The site on the bacterial chemotaxis protein CheW2 poses a mixed chemical problem. Its strands expose leucines, valines and backbone hydrogen-bonding groups, with arginines and acidic side chains close by, so a binder has to cover a nonpolar patch while accommodating charges of both signs. The binder here is a nanobody. Every structure and change in binding described is a computed prediction, not a measurement.

Target sequence: MSSLVRLLGFSLSGQRYALHLDAVDRVISSVEITRLPNAPDIVLGVVNVQGRVLPVFNIRKRFGIPDKEIDLTDHLIIAHTIRRTVILLTDSVNGVIECSEQEVTKTEKIIPGMGYIEGIVKFENGMIFIHDLNQFLSLDEEKALDDALYQ

Starting nanobody: QVQLQESGGGLVQAGGSLRLSCAVSGSPVSSLVMDWYRQAPGKQRELVASLLPGDFASYADSVKGRFTITRDNAKNTVYLQMNSLKPEDTAVYYCHAMKKGGGRGSRSGHYWGQGTQVTVSS

Predicted starting complex, target first:
């Protein structure tokens, strides 16, 4: 009856996050990531997906979460921003989540200084932070990534 | 236009198995987010299983380990294998597909089948 929000849930170091499912292309198993010289620190490198060279984002760094070694059981989320197709490296993908718009608390005033989190959904055992992927890179970082990819 | 037709429902005793099928036309099943939902009488519809492009599957906690979602690209069909069925699994099961728009903030399309009844007797 109410407007529904469909999300893809994922985890980083035991914390639960989500993306809008509309932004998600697919989920694949982790593969070797090729270092991209001169890319912004927030970019781990690139992966070739069927002839497309796609940047892999270090979302741990943006959220201030300690680095960990990449595990073969990790998953890559291929997703779109308004500017490009990107890859997120996650510890695990938890699945599709459906909730009503009323269950989403917008976060403009809840998490100061974190414009890349657009909302929170409360569950019985915790919270899920909805990531705004469009806010992940600054304009300077977007340019630096373009320069590193397309010199 | 994507169209979905479920089949395979029926009456089964507790502990039994059923396999639901969802025939897809109008789009390759491999490019869609395919879901199974269920709705028991007097309850809201709930998401049971999802299969994303790239074959990543996820499940509601109530069915993990008992249900398996798969697809056959050659038949353009999605399946829900339901094992160890319980009376609380009784519901109308709906196939759902999400077809992504142009990818740059375009709205996705959502398509539903008409449902197939599953009844699990004790």
């Amino acid at each position: 009856m109410s407007s529904l929000v469909r999300l893809l849930g994922f985890s980083l170091s035991g914390q639960r996050y989500a993306l809008h499912l509309d932004a998600v292309d697919r989920v694949i198993s982790s593969v070797e990531i090729t270092r991209l010289p001169n890319a912004p620190d927030i970019v781990l490198g690139v992966v070739n997906v069927q002839g497309r060279v796609l940047p892999v984002f270090n979302i741990r760094k943006r959220f201030g979460i300690p680095d960990k070694e990449i595990d073969l059981t990790d998953h890559l989320i291929i997703a779109h921003t308004i500017r490009r197709t990107v890859i997120l490296l996650t510890d695990s993908v938890n699945g599709v989540i459906e909730c009503s718009e009323q269950e989403v608390t917008k976060t403009e005033k809840i998490i100061p200084g974190m414009g890349y989190i657009e909302g929170i959904v409360k569950f019985e055992n915790g919270m899920i932070f909805i990531h705004d992927l469009n806010q992940f890179l600054s304009l300077d970082e977007e340019k630096a990534l373009d320069d590193a990819l397309y010199q | 236009q994507v169209q979905l037709q479920e089949s395979g429902g029926g009456l089964v005793q507790a502990g039994g198995s059923l396999r639901l099928s969802c025939a897809v036309s109008g789009s390759p099943v491999s490019s869609l987010v395919m879901d199974w939902y269920r709705q028991a009488p007097g309850k809201q519809r709930e998401l049971v299983a999802s299969l994303l492009p790239g074959d990543f599957a996820s499940y509601a906690d109530s069915v993990k380990g008992r249900f398996t979602i798969t697809r056959d690209n050659a038949k353009n069909t999605v399946y829900l294998q339901m094992n160890s069925l319980k009376p609380e699994d009784t519901a109308v099961y709906y196939c759902h597909a999400m077809k992504k728009g142009g990818g740059r903030g375009s709205r996705s399309g959502h398509y539903w089948g008409q449902g197939t009844q599953v009844t699990v007797s004790s």

Numbering is sequential along each chain, not by an antibody scheme. At the start, nanobody L47 and S50 rest on target V96, nanobody L52 on target L8, and nanobody F56 on target V27 and V93. Nanobody D35 forms a salt bridge with target R6, and nanobody Y37 hydrogen-bonds to target E98. CDR3 meets target L21, D22 and V24. Each design is built on the template, the best sequence so far, and compared with it.

The binder bearing D35E and S108N is predicted to underperform the template by a wide margin. In the template, D35 in CDR1 pairs with target R6, and S108 in CDR3 hydrogen-bonds to target D22. Both replacements stay polar but grow longer, which may misalign these bonds, although the design cannot be placed reliably on the target.

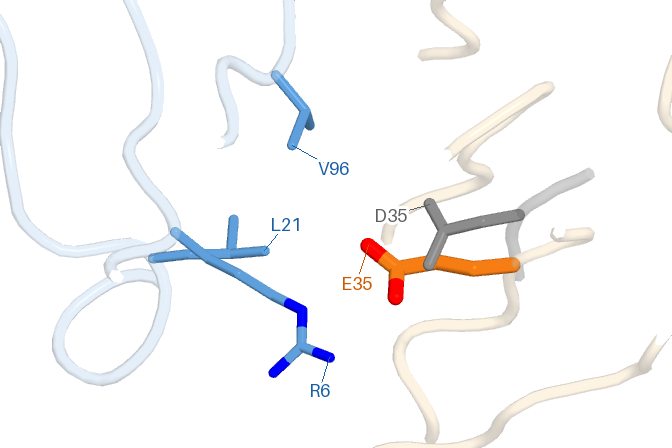
Nanobody D35E beside target R6, L21 and V96, with the old side chain gray, the new one orange and the target residues blue. The close-ups each come from a single predicted structure, whose polar contacts are dashed; some don't hold up in repeat predictions, and the text doesn't count them.

With S50N, G54N and R104G, the modelled complex is likely far looser than with the template. In CDR2, the original S50 sits against target V96 and G54 grazes target R26 and V27, while R104 in CDR3 brushes target I82 and R83. A larger polar amide may suit the valine surface poorly, but the new contacts are too uncertain to confirm this.

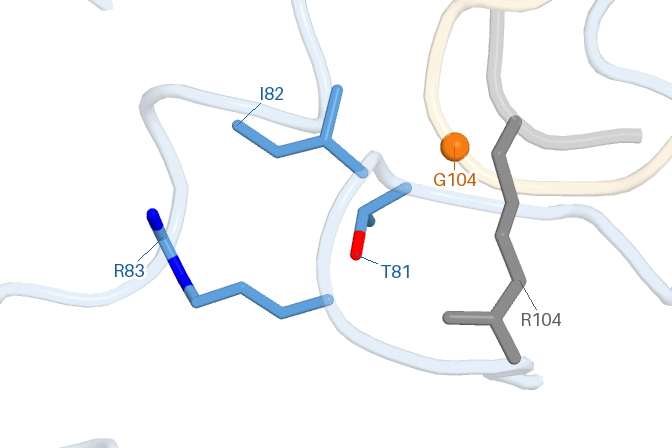
Nanobody R104G with target T81, I82 and R83.

Once G54W, F56M and H96Q are made, the predicted interaction is severely undermined. The design gives up the ring that covers target V27 and V93, adds bulk at a CDR2 glycine and alters a histidine at the edge of target R6. No dependable arrangement emerges, and the effects cannot be separated.

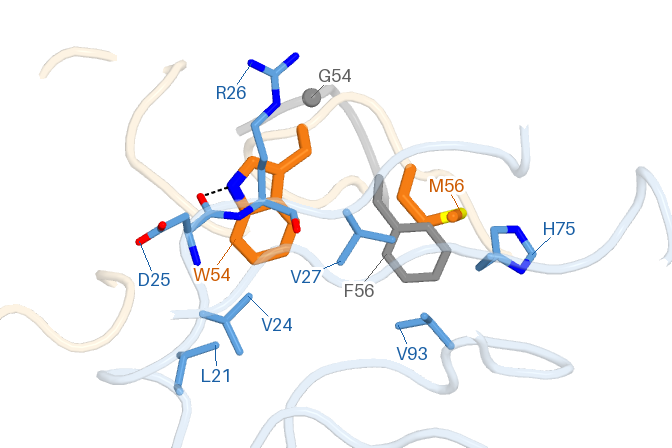
Nanobody G54W and F56M with target residues including R26, V27, H75 and V93.

Together, D35S, S58Y and S108H are computed to be highly unfavorable for binding. Serine lacks the charge that pairs with target R6. Tyrosine is much larger than the template's S58, which lies against target G95 and hydrogen-bonds to the backbone of target V96, and histidine replaces the hydroxyl that meets target D22. Any of these could matter, and the new geometry is unresolved.

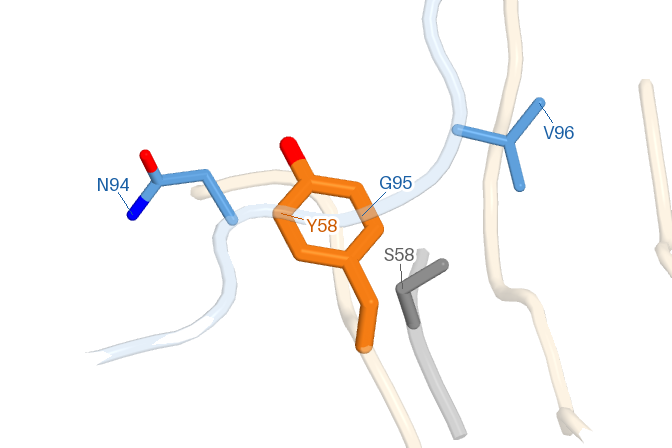
Nanobody S58Y with target N94, G95 and V96.

The P53R, S58V, S108T variant is expected to bind far worse. Valine removes a hydroxyl next to the target backbone at V96, threonine adds a branch near target D22, and arginine brings positive charge toward target R26. These are plausible costs only, since the model does not settle on a complex.

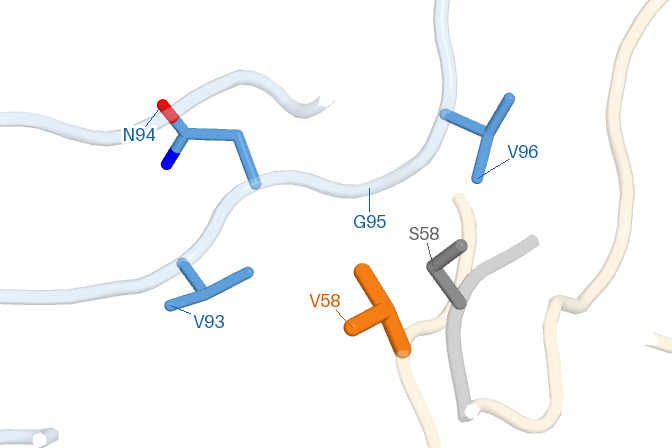
Nanobody S58V with target V93, N94, G95 and V96.

The binder bearing P53Q and G54Y falls far short of the template in the prediction. The original CDR2 residues only skim the target around R26 and V27, so lost contacts explain little, and the new ones are undetermined. Proline and glycine have unusual backbone preferences, and the pair may help shape this loop.

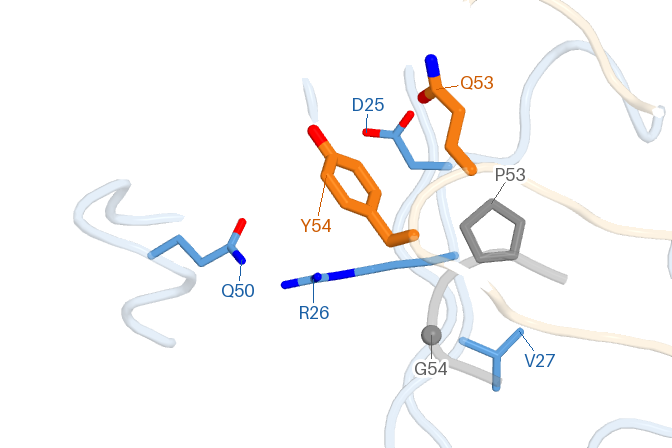
Nanobody P53Q and G54Y with target D25, R26, V27 and Q50.

The complex with the binder bearing P53E, G103Q and R104V is predicted to be much looser. In the template, P53 lightly meets target D25, R26 and V27, G103 has no lasting partner, and R104 just reaches target I82 and R83. These marginal contacts do not account for the loss, and the design has no trustworthy placement.

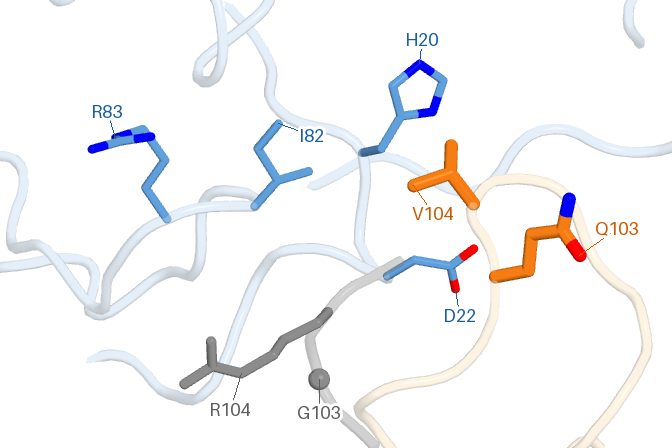
Nanobody R104V and G103Q, laid onto the template's pose, with target H20, D22, I82 and R83.

Once K99Q, G102P and R104G are made, the predicted interaction is strengthened. Nanobody positions 99 and 102 have no persistent target contact before or after, and position 104 trades a faint touch on target I82 and R83 for one on T81. The contacts do not explain the gain. Proline may restrain CDR3, or less positive charge may help near target R83. R104G also appears in an earlier, much poorer design, and no single replacement can be credited. All three are carried forward in the new template.

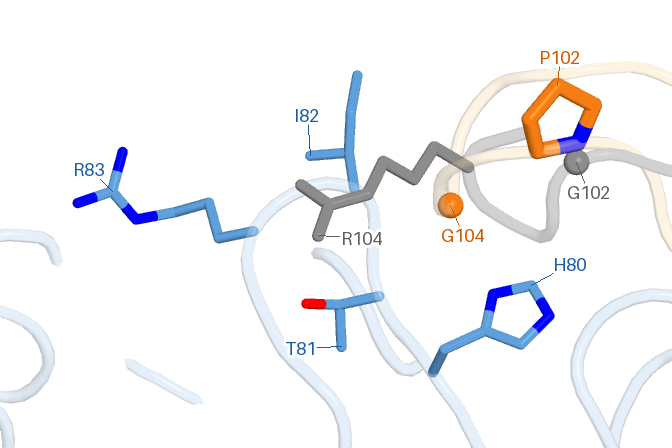
Nanobody R104G and G102P with target H80, T81, I82 and R83.

M98E with G109T is predicted to be favorable for binding. Nanobody M98 lies against target L21, whereas the glutamate forms a salt bridge with target R6, at the price of approaching the like charge of target D22. Nanobody K100 also gains a hydrogen bond to the backbone of target L21. Neither glycine nor threonine at nanobody position 109 steadily touches the target, so the new charge pair is an appealing explanation, though it is not tested alone. This design becomes the template.

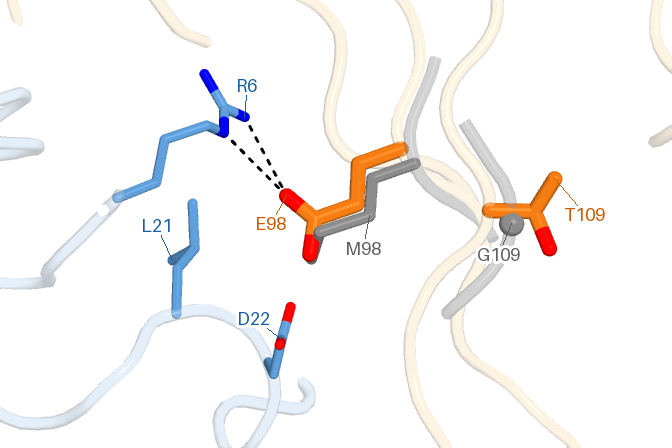
Nanobody M98E and G109T with target R6, L21 and D22.

The E98Y, S108T variant probably binds far worse, according to the model. Tyrosine cannot maintain the salt bridge to target R6, and threonine's extra methyl may disturb the hydrogen bond to target D22. Both are inferences from the template, as the variant's own structure is uncertain.

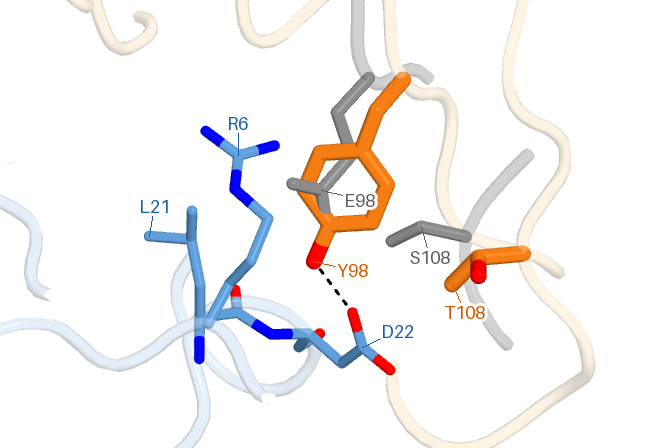
Nanobody E98Y and S108T with target R6, L21 and D22.

The binder bearing S50R and G105N is computed to underperform the template badly. The small nanobody S50 fits against target V96, while nanobody G105 only grazes target H80. A long cation may crowd the valine surface and repel nearby target R6, but no reliable complex is available to show it.

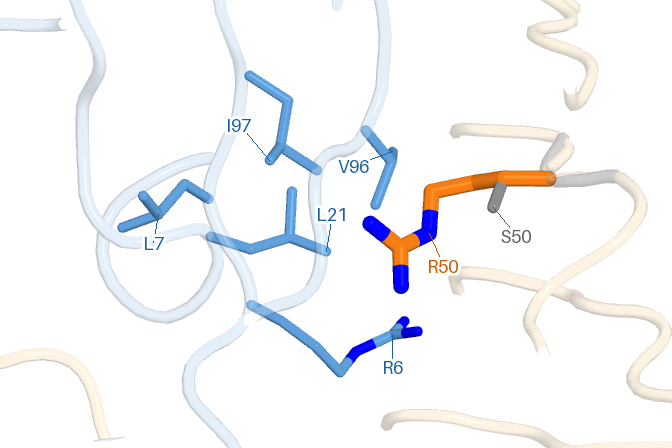
Nanobody S50R, laid onto the template's pose, with target R6, L7, L21, V96 and I97.

With D35I, G54S and G104A, the modelled complex is likely much looser. Two lightly engaged positions gain contact: nanobody S54 leans on target R26 and hydrogen-bonds to the backbone of target V27, and nanobody A104 settles on target I82. Nanobody I35, however, only brushes target R6 and L21. Its salt bridge to R6 is gone, as is the one from nanobody E98. Leaving this arginine without its acidic partners seems to cost more than the added contacts return.

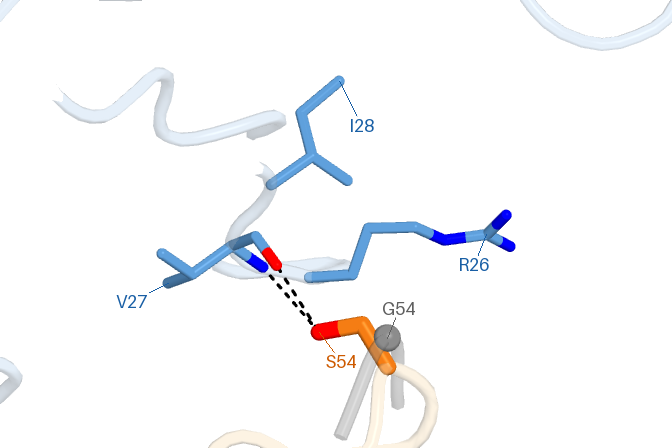
Nanobody G54S with target R26, V27 and I28.

Once L52Q and F56L are made, the computed interaction is greatly weakened. In the template, L52 sits loosely among target L8, L21, V24, V27 and V96, and F56 covers target V27, H75 and V93. The new side chains cannot be located with confidence, but an amide in nonpolar surroundings and the loss of a broad ring are both plausible penalties.

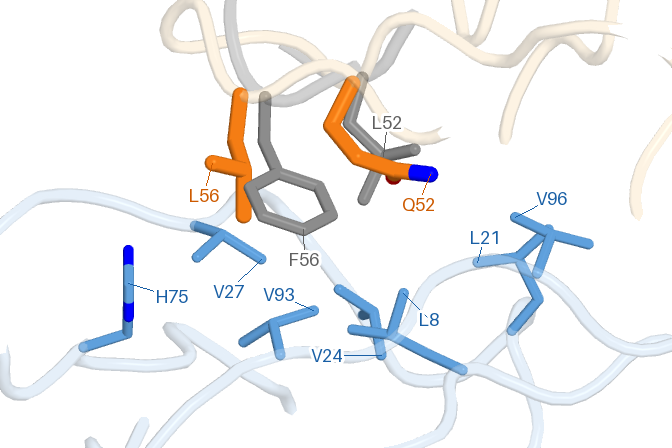
Nanobody F56L and L52Q with target L8, L21, V24, V27, H75, V93 and V96.

E98D with K100H is predicted to be roughly neutral for binding. The shorter aspartate keeps the salt bridge to target R6 and no longer sits close to the charge of target D22. Histidine retains lysine's hydrogen bond to the backbone of target V24, loses the one to target L21, and instead lies against target L21 and D22. Small gains and losses may cancel, and the template is unchanged.

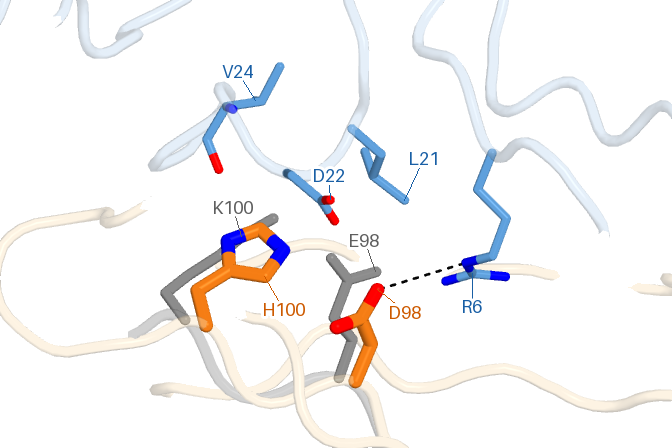
Nanobody K100H and E98D with target R6, L21, D22 and V24.

The L52I, F56P, G104T variant is expected to bind much worse. Proline removes the ring over target V27, H75 and V93 and constrains the CDR2 backbone. Isoleucine changes the shape facing the nonpolar patch, and threonine adds bulk near target H80 and T81. With the binding geometry undefined, their shares of the loss are unknown.

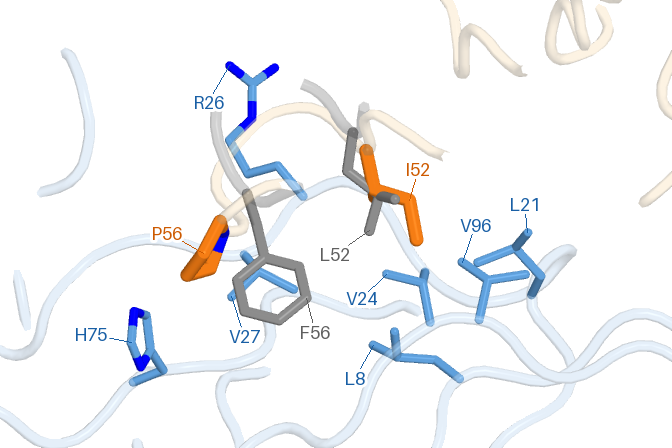
Nanobody L52I and F56P, laid onto the template's pose, with target residues including L8, V27, H75 and V96.

The binder bearing P53D, F56V and S108H is predicted to perform far below the template. Nanobody D53 rests on target R26 as the proline does, but nanobody V56 keeps only target V93, losing V27 and H75. Nanobody H108 lies against target D22 and bonds to its backbone in place of serine's hydrogen bond, while nanobody K100 loses its bonds to the target backbone at L21 and V24. New packing of nanobody L52 on target G95 and V96, and of nanobody E98 on target L21, apparently does not compensate.

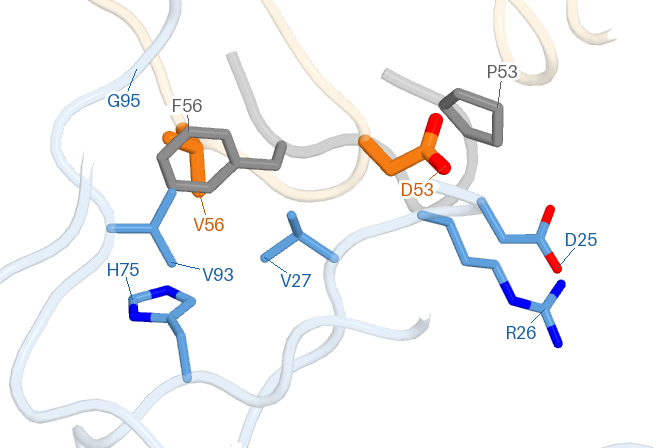
Nanobody F56V and P53D with target D25, R26, V27, H75, V93 and G95.

The complex with the binder bearing F56V and G105T is modelled as looser than with the template. This time the valine keeps target V27 and loses H75 and V93, while nanobody L52 gains contact with target V96. Nanobody T105 gives up only a faint touch on target H80. The likelier cause is therefore that valine is too small to span the surface phenylalanine covers.

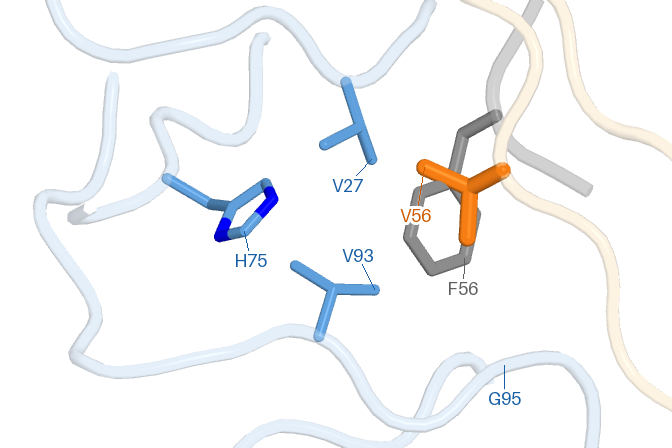
Nanobody F56V with target V27, H75, V93 and G95.

The best design overall carries M98E, K99Q, G102P, R104G and G109T. It is predicted to bind far better than the starting nanobody, and its interface is modelled with confidence.

Final nanobody: QVQLQESGGGLVQAGGSLRLSCAVSGSPVSSLVMDWYRQAPGKQRELVASLLPGDFASYADSVKGRFTITRDNAKNTVYLQMNSLKPEDTAVYYCHAEQKGPGGGSRSTHYWGQGTQVTVSS

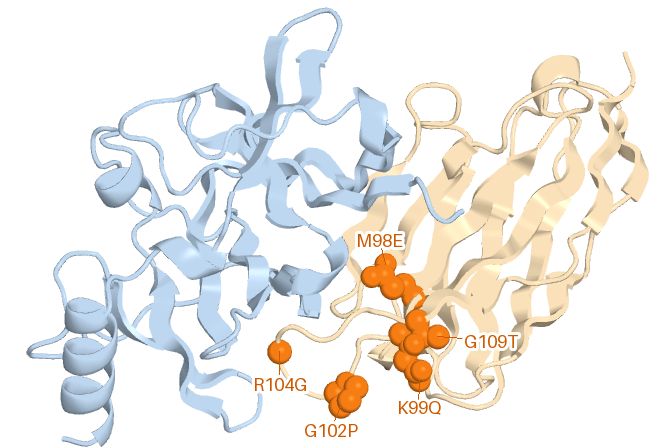
The whole final complex, with the target pale blue, the nanobody pale orange and the side chains that differ from the start as orange spheres.

The predictions favor a binder that offers target R6 acidic partners: aspartate at nanobody position 35, and glutamate or aspartate at 98. Over the nonpolar strands, they favor a broad aromatic ring at nanobody 56 for target V27, H75 and V93, with leucines at nanobody 47 and 52 and small serines at 50 and 58 beside target V96. Hydrogen bonds complete the interface, from nanobody Y37 to target R6 and E98, from nanobody S108 to target D22, and from lysine or histidine at nanobody 100 to the target backbone at V24. A less cationic CDR3 containing P102 is also favored, for reasons the contacts leave open.

Designs fare worse in the predictions when they remove an acid from beside target R6, give up the ring at nanobody 56, enlarge the serines at nanobody 50, 58 or 108, or alter the proline and glycine at 53 and 54 in CDR2. Because the replacements come in combinations, each of these preferences is an inference from groups of changes.